Q: The target is a TonB-like protein from Altererythrobacter.

Target sequence: MKNSIRKAISAFFVGSLMVVPALSQDIIVEPKRTTVNTFIENVSNDLDDQLRNVRMNSMSLYGGVAQVRFHVDEDGNPTDVWFYKKARDRQVNRIAVNAINRLEGIDLASIGYPEDTVIQANVVIATTRGQGDRLLKKLDRDEQARLAAAQPNDRVVLALMVQR

Starting nanobody, numbered sequentially along the chain: EVQLVESGGGLVQPGGSLRLSCAASGSISRFYAMAWYRQAPGKGRELVAGITYFGITYYADSVKGRFTISRDNAKNTLYLQMNSLRPEDTAVYYCAFSSLFNIRNLENGYWGQGTLVTVSS

Predicted complex (target, then binder):
Amino acid sequence: MKNSIRKAISAFFVGSLMVVPALSQDIIVEPKRTTVNTFIENVSNDLDDQLRNVRMNSMSLYGGVAQVRFHVDEDGNPTDVWFYKKARDRQVNRIAVNAINRLEGIDLASIGYPEDTVIQANVVIATTRGQGDRLLKKLDRDEQARLAAAQPNDRVVLALMVQR
Amino acid sequence: EVQLVESGGGLVQPGGSLRLSCAASGSISRFYAMAWYRQAPGKGRELVAGITYFGITYYADSVKGRFTISRDNAKNTLYLQMNSLRPEDTAVYYCAFSSLFNIRNLENGYWGQGTLVTVSS
């Protein structure tokens, strides 16, 4: 029996001098915010890779933005995929959904987000650099307006952007 | 791995100007949202200004017309031009960078260590 360990623990409690300066503990706590940003970068990079793997017909591609929302199941797979806003170009919409459905290993629990968190993928497909810049500027305005209108009780939406 | 370093803080008289800078080091990421926050002694941290990759800005009401946020995307560097400074602008100023779109909340982004701005006679 570990009676000597119990005695040492009891004597330690008499001191009660384990108070750590709050400033030091505040600095240490910030790693969680870095973890969320790394999570978004990883999902964005994976989606970018999947976008490159979906075939497209460049002769009929007009380009556009698809805003696609999804949940992530306990196994890290996308579920309940739906459009927040469709692109006019149906090929853009197909490419976005196909790329999202190929994602795997998305771990919301690692960043402490609930299972009903919505991920919004803003998928930009452009035929020229100039078109891409115009699409991104419009998307930027629209998303900032959406975020400014968000209410405190609204469902959590983590929005990311990928461009092909 | 990404580290942000603020500079440009200091002591200035009321009505004076300062220019803050924030540079990222380490692995380079594309940051869509960048912002300045501040925290005065005994107060909570507040958003001062935010800017998107494409230059859409947000300003707190208390600084509109006096502060100008800008960024250099090629250098991953954020700036804050502070004019017509007041004693109530005295705070530690923090930069924050994020891959998320939200320029009104970068709590989950990368943060700098802060630079002190003191406005007093």

A: The structures and effects described here come from a structural model, so they are plausible predictions that have not been checked by measurement.

Q: What do F54→G and G109→D do? The binder's F54, in CDR2, lies against the target's L136, K137 and D140, while G109, in CDR3, skims R33, T34 and N37.

A: The pair is predicted to weaken binding, so the starting design remains the current lead. G54 makes a backbone hydrogen bond to target D140, and D109 bonds to target T38. These may not repay the loss of an aromatic ring covering the helix.

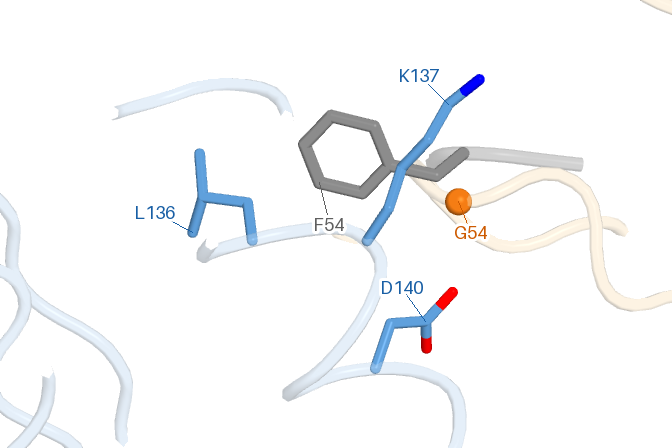
F54→G beside target L136, K137 and D140, with the old side chain gray, the new one orange and target residues blue. Only one of the repeated predictions is pictured each time, with dashes for its possible hydrogen bonds; a bond that most other predictions lack is treated as absent in the text.

Q: What about R30→K in CDR1, where the arginine only grazes target L136 and Q163?

A: Predicted binding is essentially unchanged, and the current lead stays. Lysine keeps the charge but finds no lasting partner, and binder S29 loses its hydrogen bond to target E41. The arginine probably contributes little in this design.

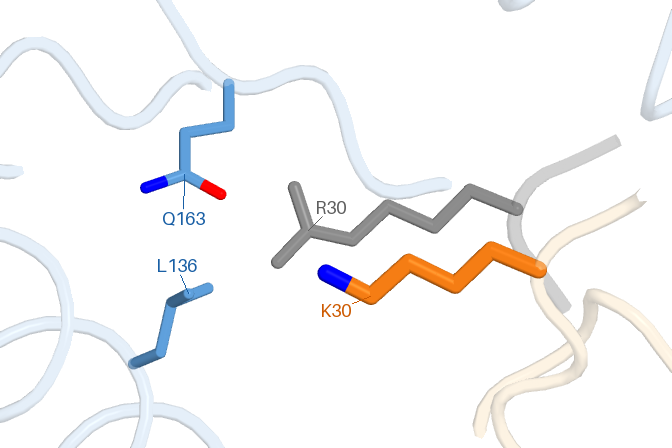
R30→K with target L136 and Q163.

Q: In CDR3, F101 packs against target L139, E143 and M161, and its backbone bonds to Q144. How does F101→M fare?

A: It is computed to be favorable and becomes the current lead. Methionine retains the E143 contact and the backbone bond, while binder S98 gains a hydrogen bond to target N37. A slim, flexible chain may let the loop settle better than a rigid ring does.

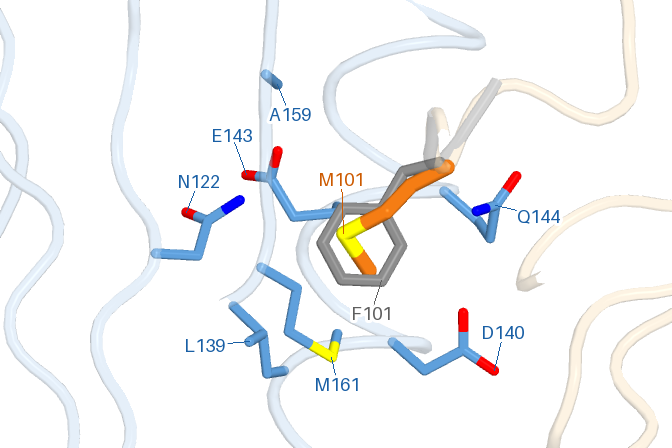
F101→M among target L139, E143, Q144, A159 and M161.

Q: And S29→R with N102→L? S29 in CDR1 now just brushes target E41, and N102 in CDR3 rests on target L147.

A: Together they are predicted to weaken binding and are dropped. R29 forms a salt bridge with E41, and L102 still rests on L147. Both look chemically reasonable, so the contacts do not explain the loss.

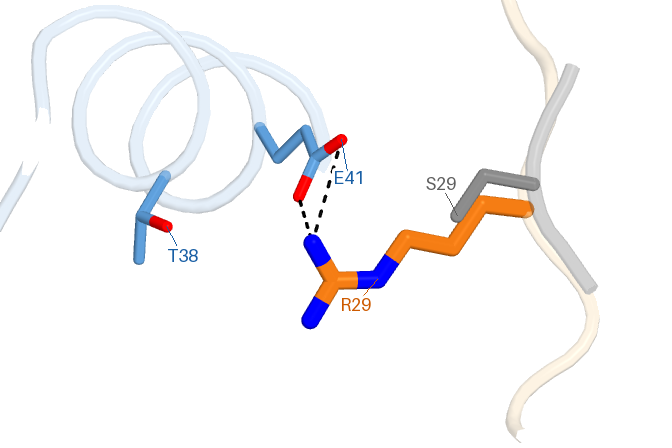
S29→R near target T38 and E41.

Q: What happens with L100→K and R104→K in CDR3? L100 sits against target I40, and R104 against A148.

A: This variant is computed to be strongly unfavorable and is set aside. The binder shifts, K100 meets target V36 instead, and K104 hardly reaches A148. Placing a charge on a hydrophobic patch is a likely cost, though either replacement could contribute.

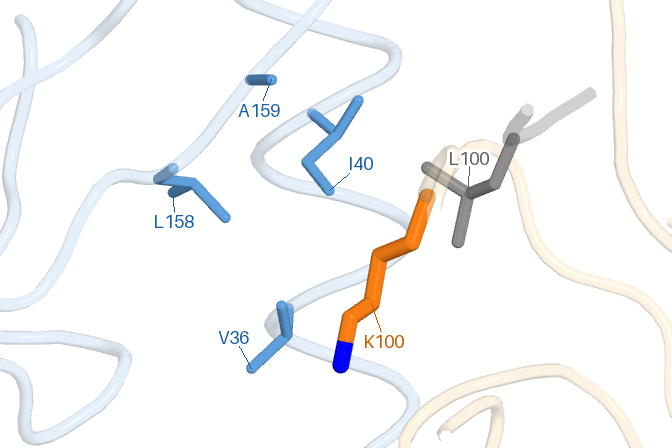
L100→K with target V36, I40, L158 and A159.

Q: Two CDR3 residues share target N37: S98 hydrogen-bonds to it and Y110 leans on it. What of S98→L with Y110→H?

A: The replacements are predicted to weaken binding, leaving the current lead in place. The binder repositions, with H110 bonding to N37 and touching target T34, while L98 has no stable contact. Leucine cannot supply serine's hydroxyl, which may be part of the reason.

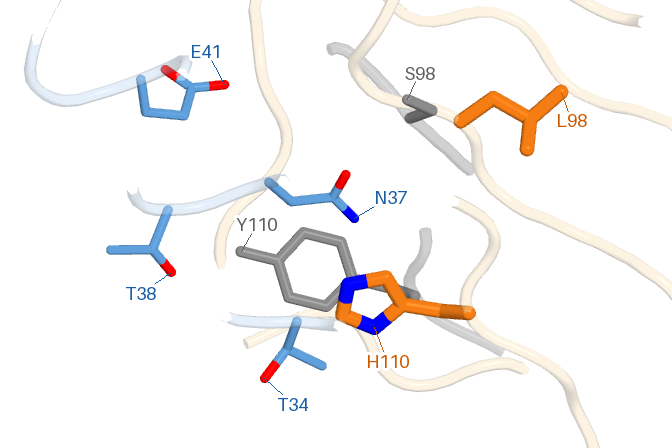
Y110→H and S98→L with target T34, N37, T38 and E41.

Q: T52 in CDR2 hydrogen-bonds to target D140 and packs against both it and Q144. What does T52→D do?

A: It is predicted to weaken binding greatly and is not kept. The model cannot place this variant with confidence, so its contacts are unknown. Plausibly, swapping a hydrogen-bond donor for a carboxylate sets two negative charges against each other.

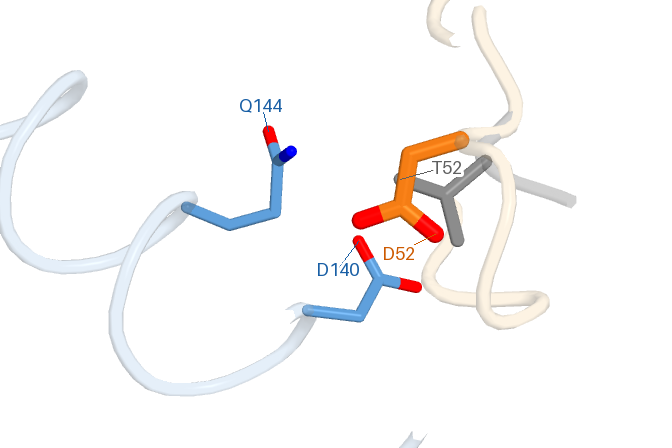
T52→D near target D140 and Q144, with the variant laid onto the earlier design's pose.

Q: How about F54→I and Y110→K? Those binder rings cover target L136, K137 and D140, and target N37, respectively.

A: The combination is computed to be unfavorable and is discarded. I54 touches the same three residues, but K110 makes only glancing contact with N37, and binder S98 loses its bond there. A flat ring may serve better at one or both sites.

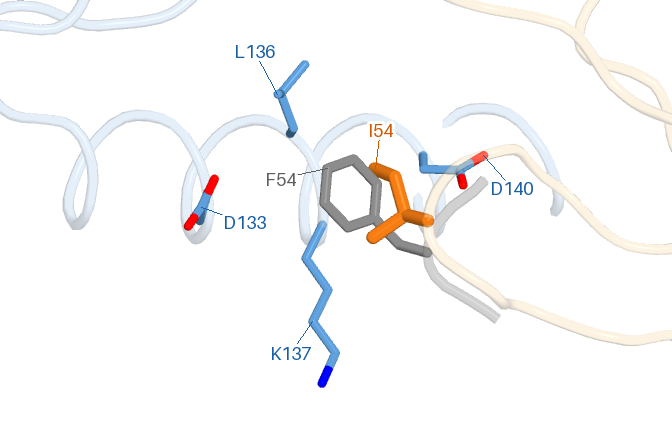
F54→I against target D133, L136, K137 and D140.

Q: What comes of I56→F with G109→A? I56 in CDR2 packs against target D140, R141 and Q144, and G109 lightly touches N37.

A: This pair is predicted to strengthen binding, and both enter the current lead. F56 lies on R141 and Q144 and bonds to D140 through its backbone, while A109 remains peripheral. Binder R30 also gains contact with target S44, a hydrogen bond to N45 and a salt bridge with D48. An aromatic face suits arginine and glutamine side chains, but neither replacement's share is isolated.

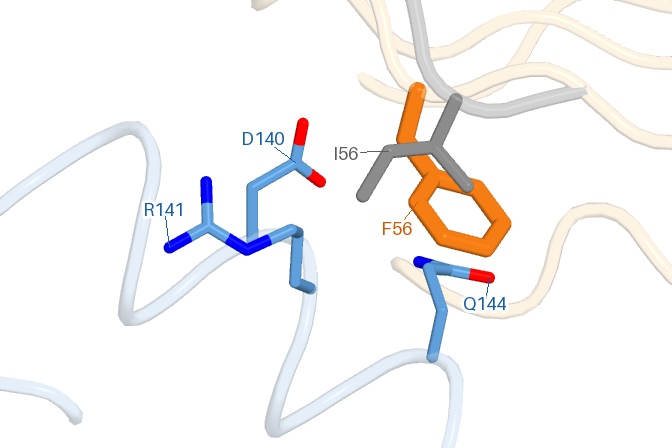
I56→F beside target D140, R141 and Q144.

Q: Given those contacts for binder F56 and A109, what do F56→G and A109→S do?

A: They are computed to be highly unfavorable, so the current lead holds. G56 preserves the backbone bond to target D140 but leaves R141 and Q144 uncovered, and S109 still only skims N37. Binder I103 also loses a backbone bond to Q144. The missing side chain at 56 is the likelier cause.

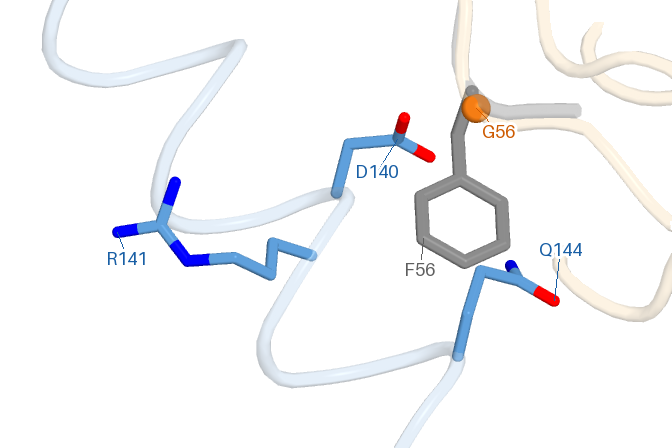
F56→G with target D140, R141 and Q144.

Q: What about N102→T alone, where the asparagine rests on target L147?

A: A large weakening of binding is predicted, and the replacement is dropped. Threonine scarcely meets L147 or Q144, and binder F56 and I103 lose their backbone bonds to the target. Being shorter and branched next to the backbone, it may both miss L147 and distort the loop.

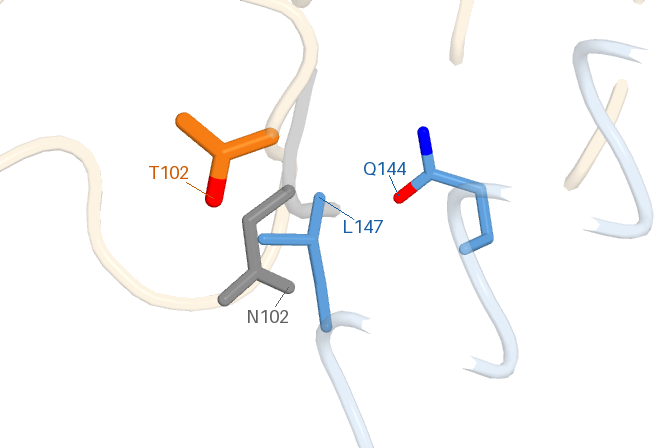
N102→T near target Q144 and L147.

Q: Binder F54 now contacts target L136, D140 and M161, and N102 still sits on L147. How do F54→Y and N102→D fare?

A: The variant is computed to be favorable and takes over as the current lead. Both residues keep the same partners, so the contacts leave the gain unexplained. Tyrosine preserves the ring and aspartate preserves asparagine's shape, so their altered polarity may help without disturbing the fit.

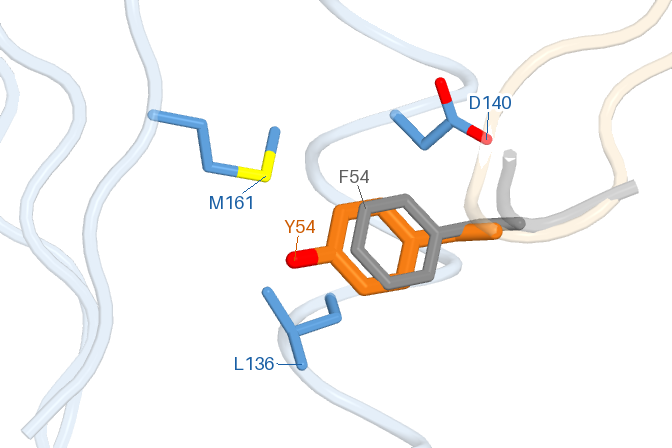
F54→Y against target L136, D140 and M161.

Q: And Y32→G with I103→S? Y32 in CDR1 hydrogen-bonds to target D140 and packs on M161, while I103 in CDR3 grazes Q144.

A: These are predicted to weaken binding sharply and are not carried forward. S103 gains hydrogen bonds to Q144, but G32 holds no steady contact, the binder shifts, and its Y54 leaves M161. The tyrosine at 32 probably helps brace the binder between the target's helix and strand.

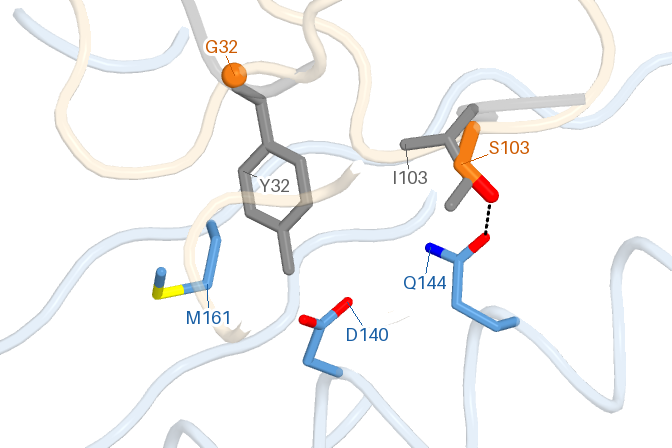
Y32→G and I103→S with target D140, Q144 and M161.

Q: What follows from S98→H and D102→N, where the serine bonds to target N37 and the aspartate rests on L147?

A: The computed effect is very unfavorable, and the current lead stands. N102 still contacts L147, but H98 finds no steady partner. As with leucine, a larger residue at 98 forfeits the N37 bond, although giving up the aspartate may also cost something.

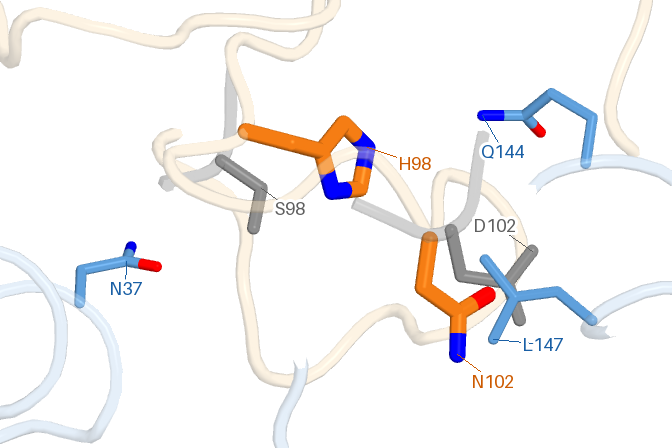
D102→N and S98→H with target N37, Q144 and L147.

Q: What about M101→W and R104→E? M101 packs against target E143, A159 and L160 and bonds to Q144 through its backbone, and R104 lies on A148.

A: The pair is predicted to weaken binding substantially and is left out. The binder moves, and W101 touches E143, A159 and M161 but loses the Q144 bond. E104 loses contact with the target, and binder S98 lets go of N37. Tryptophan may be too bulky here, and the charge reversal near acidic E143 could add to the cost.

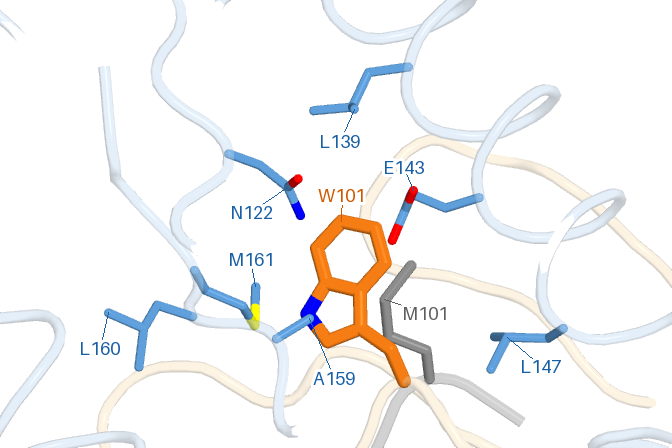
M101→W among target L139, E143, L147, A159, L160 and M161, with the old binder laid onto the new pose.

Q: Which design is best overall?

A: It is the current lead, carrying F54→Y, I56→F, F101→M, N102→D and G109→A. It is predicted to bind far more strongly than the starting nanobody, and its interface is modelled with confidence.

Its sequence is: EVQLVESGGGLVQPGGSLRLSCAASGSISRFYAMAWYRQAPGKGRELVAGITYYGFTYYADSVKGRFTISRDNAKNTLYLQMNSLRPEDTAVYYCAFSSLMDIRNLENAYWGQGTLVTVSS

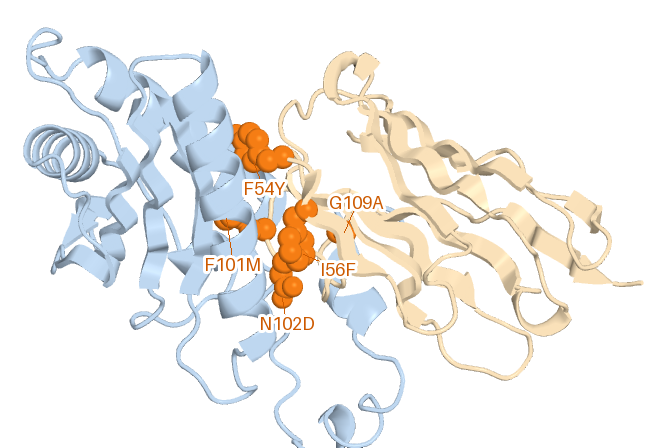
The final complex, with the target pale blue, the binder pale orange and the side chains that differ from the start as orange spheres.

Q: What does this target want from a binder?

A: Along the target helix from L136 to A148, the predictions favor aromatic rings at binder positions 54 and 56, with T52 and Y32 donating hydrogen bonds to target D140. They favor flexible methionine at 101, between that helix and the strand bearing A159, along with aspartate or asparagine at 102 against L147 and arginine at 104 against A148.

On the helix from V36 to D48, they favor a small hydroxyl at binder position 98 and a ring at 110 for target N37, and hydrophobic leucine at 100 for V36 and I40. Binder S29 and R30 add hydrogen bonds to target E41 and N45.

The clearest things to avoid are aspartate at 52 and threonine at 102, each computed to be very unfavorable alone. Paired replacements argue more tentatively against glycine at 32, 54 or 56, bulk at 98 or 101, and charge at 100. In these predictions, a new hydrogen bond or salt bridge does not by itself make a better design.